# Shaping a nanobody against a MORN repeat protein

An arginine sits in a loop of our target, a MORN repeat-containing protein from Desulfurivibrio, offering a positive charge, hydrogen-bond donors and a long stem to lean against. What should a nanobody bring to it and the surrounding surface?

Target sequence: MGSDTICLPNGTEYSGEMQNDKPHGWGTLVDGSGNRYEGEFKEGKMDGKGTLTQVDGMVYQGEFKDNMFHGKGTLIQPDNCRYDGEFARNRFNGLGRLVQADGSKWEGEFTEGAINGLGTITMPDGQQIPGRFKNGKFETI

Starting nanobody: QVQLQESGGGLVQAGGSLRLSCAASGNPNSFNLEGWYRQAPGKEREFVAAINVFGMPNYADSVKGRFTISRDNAKNTVYLQMNSLKPEDTAVYYCASINGPYWGQGTQVTVSS

Here is the predicted structure of the unmutated complex.
Amino acid sequence: MGSDTICLPNGTEYSGEMQNDKPHGWGTLVDGSGNRYEGEFKEGKMDGKGTLTQVDGMVYQGEFKDNMFHGKGTLIQPDNCRYDGEFARNRFNGLGRLVQADGSKWEGEFTEGAINGLGTITMPDGQQIPGRFKNGKFETI
Amino acid sequence: QVQLQESGGGLVQAGGSLRLSCAASGNPNSFNLEGWYRQAPGKEREFVAAINVFGMPNYADSVKGRFTISRDNAKNTVYLQMNSLKPEDTAVYYCASINGPYWGQGTQVTVSS
């Protein structure tokens, strides 16, 4: 299995392992703006474990499937908001922990990017409040 | 705070084409628009297409070969070109952001037989 550097459309450059003239195995992708992916590829797609670093400071480290965040991963925003947990099709989905810049957090269920279901809110002062989010409303239990 | 605005929907006969646009406004932190979903009356919202920062697309099987997603990073805008439209494509189409529950108000696409 060979390792090559190739130019893709729009100025994106791939360096890494290839199969059937497609990225496959471990490689690095850098576009003209400086956005970077390093990790596994399958049939020309980001698929497996990897790290995406955007020029705006966003970092995702975790699993990918079909070029999308999938499975378990960590997303760090430039404002230091962080998510650790499950993803489906790029969005928070399943169990996870979201930590805001002020130190508050939610540990629990997410659906299509949103807090939804059972979990626990931790306030910036450390107070923990178990409950349920449904339709944007939090109810203590 | 992010506001998402879909446009380009309408009424079209089967076999026709439409081009949807989604633009972000307000204060969209580090996040770019990532894709399109749709919801027909009485059905669950379903994935249509997504595109990453490198311009690499992913499509639902039901739209492959007929729809094309693209993005303009300079304009922070994502497009969905819909060709060979079928009555089954009738739905409200929503764009979505990756790092939050942000959805637009949606744009209606109606495909008459």

Every structure here, and every gain, loss or tie, is computed rather than measured. Each variant is built on, and compared with, the best so far, called the working design. Numbering is sequential along each chain, not an antibody scheme.

## 1. F54Y

What does F54Y do by adding a hydroxyl in CDR2? Predicted affinity falls sharply. The binder's Phe54 nestles among the target's Leu29, Asp31, Asn35, Arg36, Tyr37, Met46 and Leu52. The tyrosine variant cannot be placed reliably, so a penalty for burying its hydroxyl is only an inference.

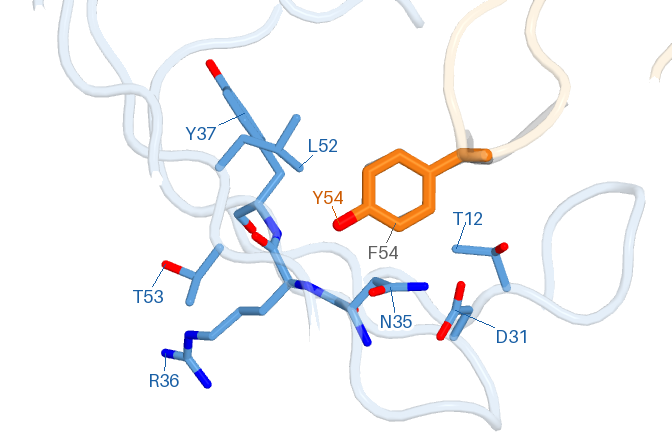
F54Y near target Asp31, Tyr37 and Leu52, with the old side chain gray, the new orange and target residues blue. Here and below, any dashes link polar atoms that lie close in one sampled model; a bond that most other predictions lack is treated as absent in the text.

## 2. I98F

How does I98F, an aromatic substitution in CDR3, fare? Predicted binding is essentially unchanged, and isoleucine stays. Both side chains touch target Phe69 and Asn90; the ring also reaches Leu75, without evident benefit.

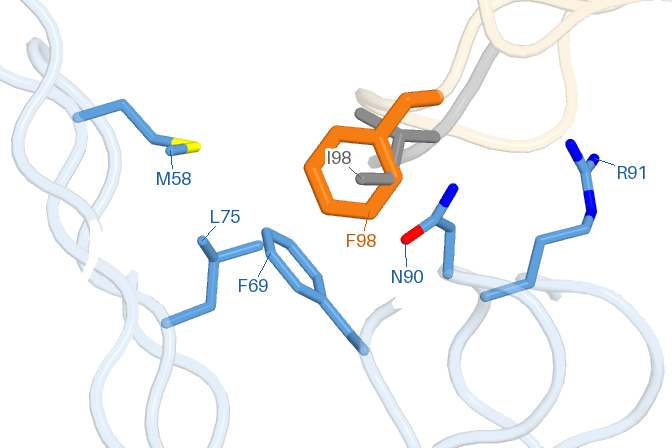
I98F beside target Phe69, Leu75 and Asn90.

## 3. S30L

What if S30L makes CDR1 greasier? The prediction is about level, so serine remains. Ser30 touches target Asp56 and Pro78 and hydrogen-bonds to Gln77. Leucine finds no lasting partner, though a new hydrogen bond from the binder's Phe54 backbone to target Asn10 may compensate.

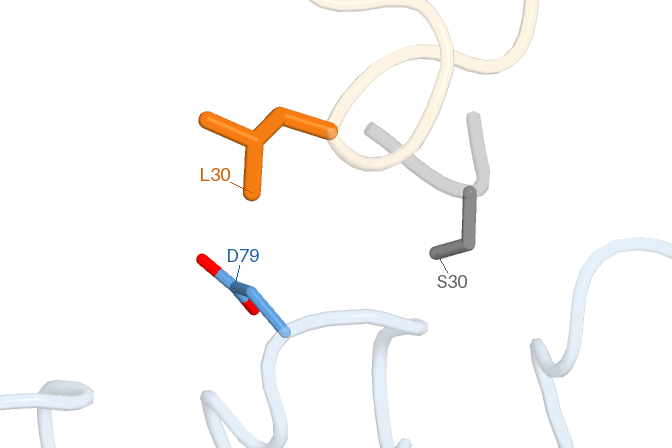
S30L near target Asp79, with the old binder overlaid on the new pose.

## 4. N52Y+F54I

Suppose N52Y+F54I relocates the aromatic ring within CDR2: what then? The calculation strongly disfavors it. Asn52 only grazes target Met46 and Asn67, whereas Phe54 is well surrounded. Losing that ring is a plausible cause, but the substitutions come together and yield no trustworthy structure.

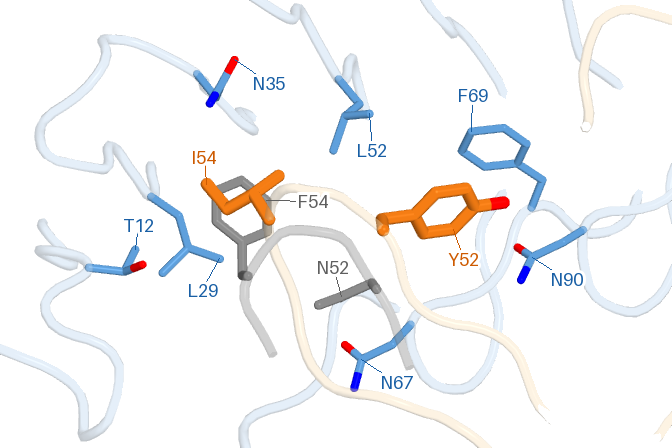
N52Y+F54I among target Leu29, Leu52 and Asn67.

## 5. S30Y+S97D

What comes of changing CDR1 and CDR3 together with S30Y+S97D? Predicted affinity holds roughly steady, and neither is kept. Tyr30 touches target Pro78 and Asp79, giving up serine's contacts with Asp56 and Gln77. Position 97 still bonds to target Arg91 through its backbone, which either residue can supply.

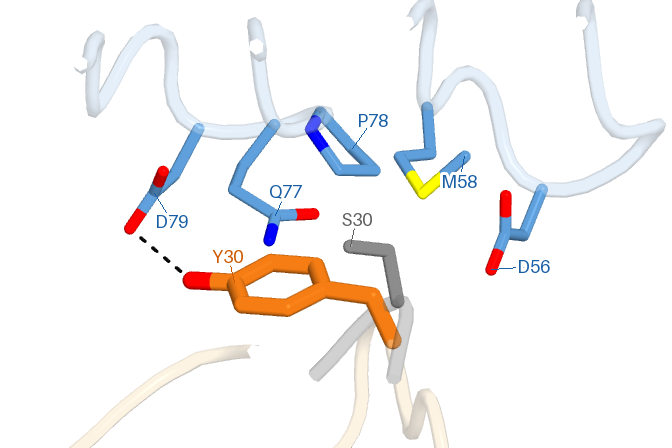
S30Y near target Gln77, Pro78 and Asp79.

## 6. F54W

How is the larger ring of F54W received? Predicted binding is reduced. Tryptophan retains all of phenylalanine's target neighbors and adds Thr12, so lost contacts do not explain the result. Perhaps this pocket suits a compact, wholly nonpolar ring.

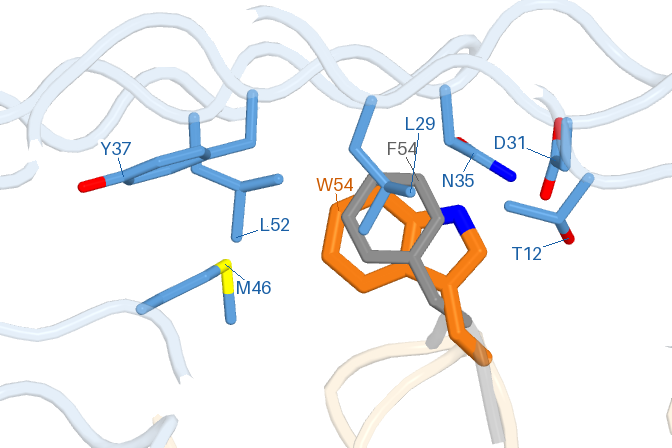
F54W among target Thr12, Leu29, Tyr37 and Met46.

## 7. N29Y+F54Y

What happens when N29Y+F54Y puts tyrosine into both CDR1 and CDR2? It comes out far behind in the prediction. Asn29 scarcely meets target Asp79, and the variant has no dependable pose to inspect. Since F54Y alone fares similarly, disturbing the phenylalanine pocket could be explanation enough.

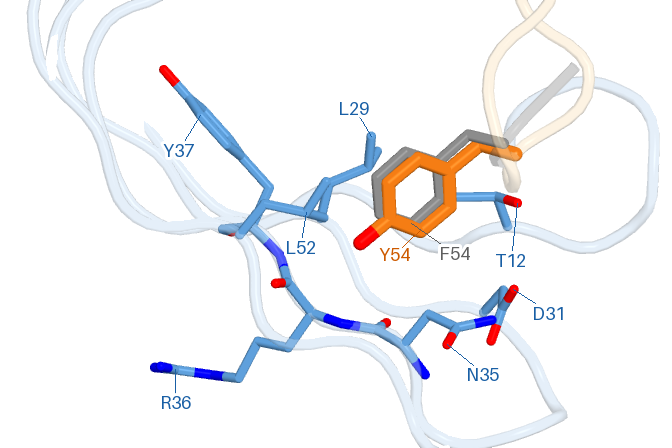
F54Y beside target Leu29, Asn35 and Tyr37.

## 8. I98G+N99P

And I98G+N99P, pairing flexible glycine with rigid proline in CDR3? Predicted binding is improved, and this becomes the working design. Position 98 trades packing on target Phe69 and Asn90 for a backbone hydrogen bond to Arg91. Position 99 leaves target Gln77 to rest on Leu75 and Phe92, bonding backbone to backbone with the latter.

The binder's Leu33 now covers target Phe69 and Asn90, and its Val53 reaches target Gln54, though its Ser97 loses the bond to Arg91. The pair probably reshapes the loop; neither substitution can take sole credit.

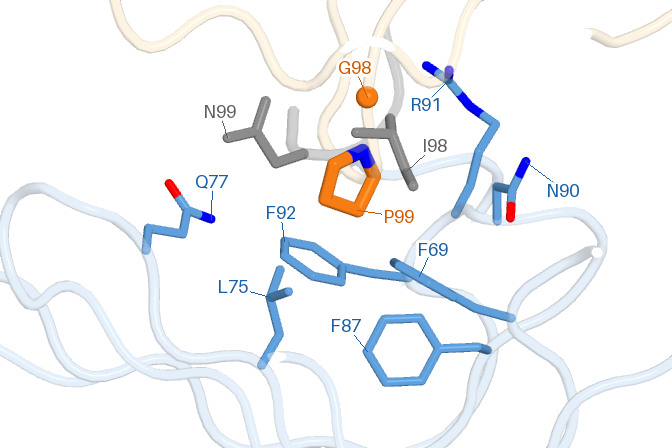
I98G+N99P against target Leu75, Arg91 and Phe92.

## 9. Y102T

Where does Y102T, at the end of CDR3, take us? Predicted affinity rises, and threonine is carried forward. Tyrosine only brushes target Arg91, and threonine makes no stable contact, so the effect looks indirect. Arg91 exchanges the binder's Gly100 and Trp103 for its Leu33 backbone and Pro101. Meanwhile Pro99 gains target Gln77, and Pro101 leaves target Ala114.

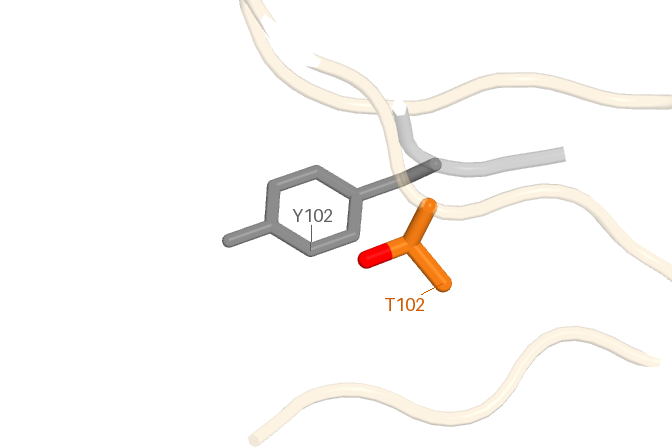
Y102T, with no target residue close enough to draw.

## 10. G98N

What follows when G98N gives this CDR3 position a polar side chain? Predicted binding is greatly reduced. Glycine bonds to target Arg91 through its backbone; asparagine also bonds to it and packs against it and Asn90. However, the binder's Leu33 and Tyr37 lose their hydrogen bonds to Arg91, and Leu33 leaves Asn90. Next to Pro99, a side chain may crowd this network.

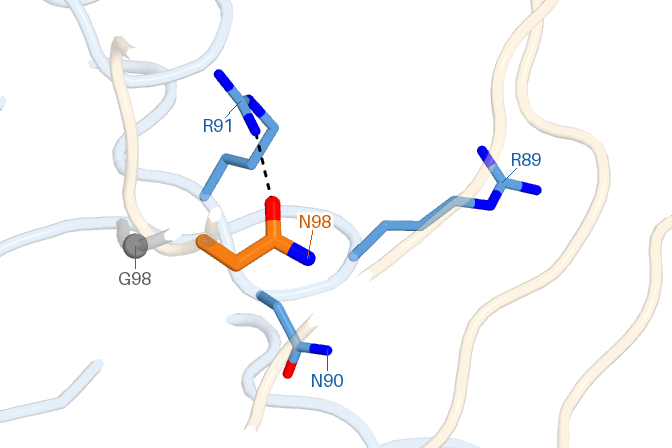
G98N beside target Arg89, Asn90 and Arg91.

## 11. P101W

How about more bulk in CDR3, through P101W? The variant is heavily disfavored by the calculation. Proline lies against target Arg91 and Gly113, whereas tryptophan meets target Leu98 instead. The binder's Leu33 and Tyr37 again lose their bonds to Arg91, and Pro99 slips off target Gln77, suggesting a displaced loop.

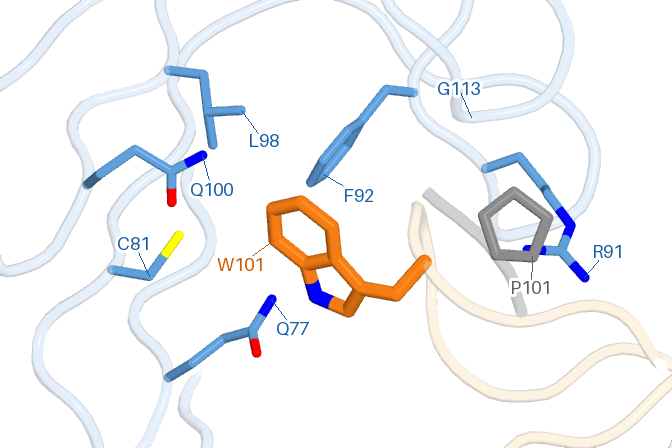
P101W near target Arg91, Leu98 and Gly113.

## 12. G35D

What does a negative charge in CDR1, from G35D, bring? Predicted affinity falls. Where glycine hardly reaches target Arg91, aspartate forms a salt bridge. Yet binder Leu33 loses target Asn90 and Arg91, and binder Phe47 loses Met68. These losses, with the cost of dehydrating a charge, may outweigh the bridge and new packing on target Leu52 and Gln54.

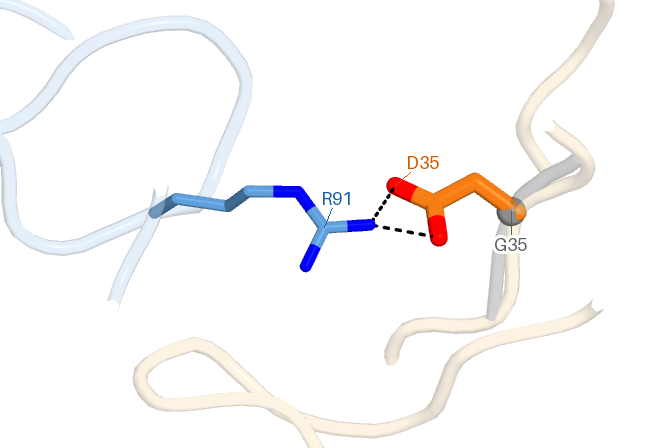
G35D beside target Arg91.

## 13. V53Y

How does CDR2 respond to V53Y? Predicted affinity falls steeply. Valine touches target Asn35 and Gln54; tyrosine keeps Asn35 but swaps Gln54 for Asp31, while binder Pro99 loses target Gln77. The ring may shift the nanobody's seating, though these modest changes hardly explain so large a drop.

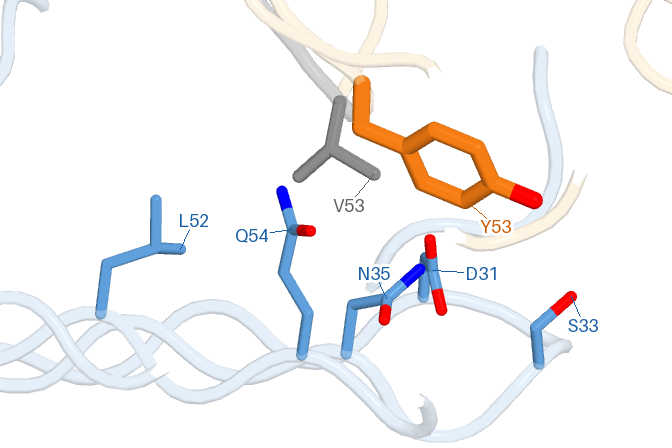
V53Y among target Asp31, Asn35 and Gln54.

## 14. N58S+G100S

What of N58S+G100S, placing serines in CDR2 and CDR3? The pair comes out ahead in the prediction and joins the working design. Ser58 preserves asparagine's bond to the target's Asp66 backbone and its packing on Met68. Where glycine only skims the target, Ser100 rests on Phe92 and hydrogen-bonds to the Gly113 backbone. Binder Ala50 also gains target Met68, and the Pro57 backbone bonds to target Asn67. Either serine, or both, could be responsible.

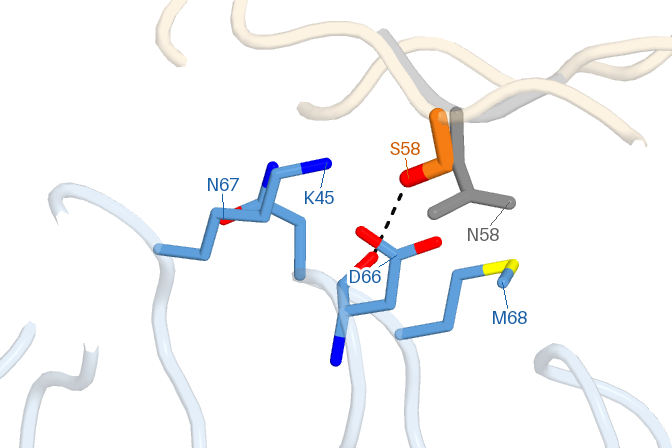
N58S near target Asp66, Asn67 and Met68.

## 15. P57L+S100E

Which way does P57L+S100E, in those same loops, move things? Predicted binding is reduced. Leu57 keeps proline's backbone bond to target Asn67. Glu100 still touches target Phe92 but loses the bond to Gly113. That loss may outweigh new framework contacts with target Arg89, Arg91 and Glu112, although removing proline's rigidity could also matter.

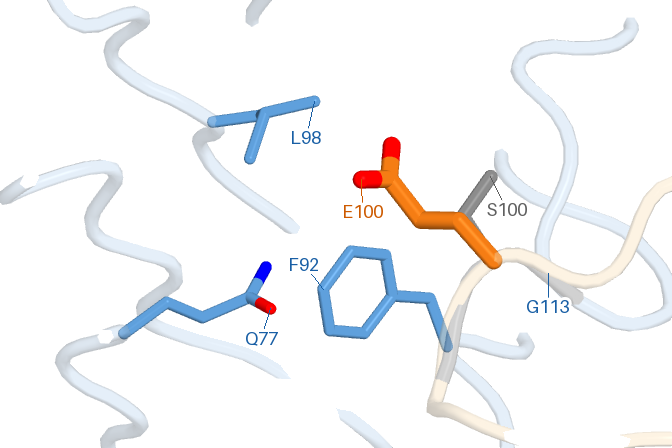
S100E beside target Phe92 and Gly113.

## What this target wants

The best design carries N58S+I98G+N99P+G100S+Y102T and comes out far ahead of the start in the prediction, with a confidently modelled interface.

Final sequence: QVQLQESGGGLVQAGGSLRLSCAASGNPNSFNLEGWYRQAPGKEREFVAAINVFGMPSYADSVKGRFTISRDNAKNTVYLQMNSLKPEDTAVYYCASGPSPTWGQGTQVTVSS

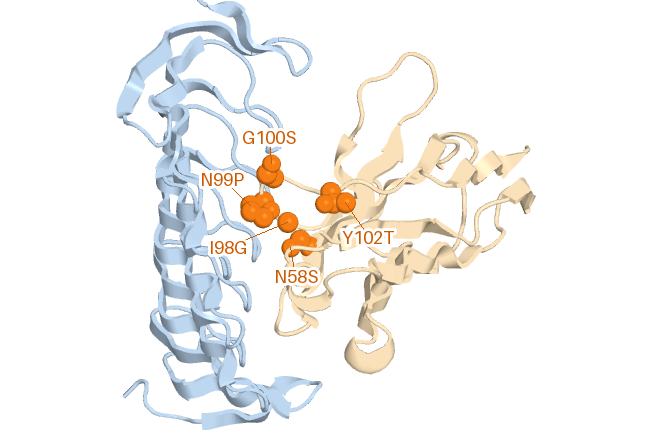
The final complex, target pale blue and binder pale orange, with side chains that differ from the start as orange spheres.

In CDR2, the predictions favor phenylalanine at 54, against target Leu29, Tyr37, Met46 and Leu52, flanked by compact Val53 and nonpolar Met56. A small polar residue at 58 reaches the target's Asp66 backbone.

In CDR3, they favor Gly98 with Pro99, then Ser100 and Pro101, following target Arg91, Phe92 and Gly113, and threonine over tyrosine at 102. Target Arg91 is held by hydrogen bonds from binder Tyr37 and the Leu33 and Gly98 backbones. From the framework, Phe47 covers target Met68, and Arg45 pairs with target Glu112.

The predictions argue against replacing Phe54, placing large aromatics at 53 or 101, and buying a new contact with Arg91 at the expense of the hydrogen bonds already around it.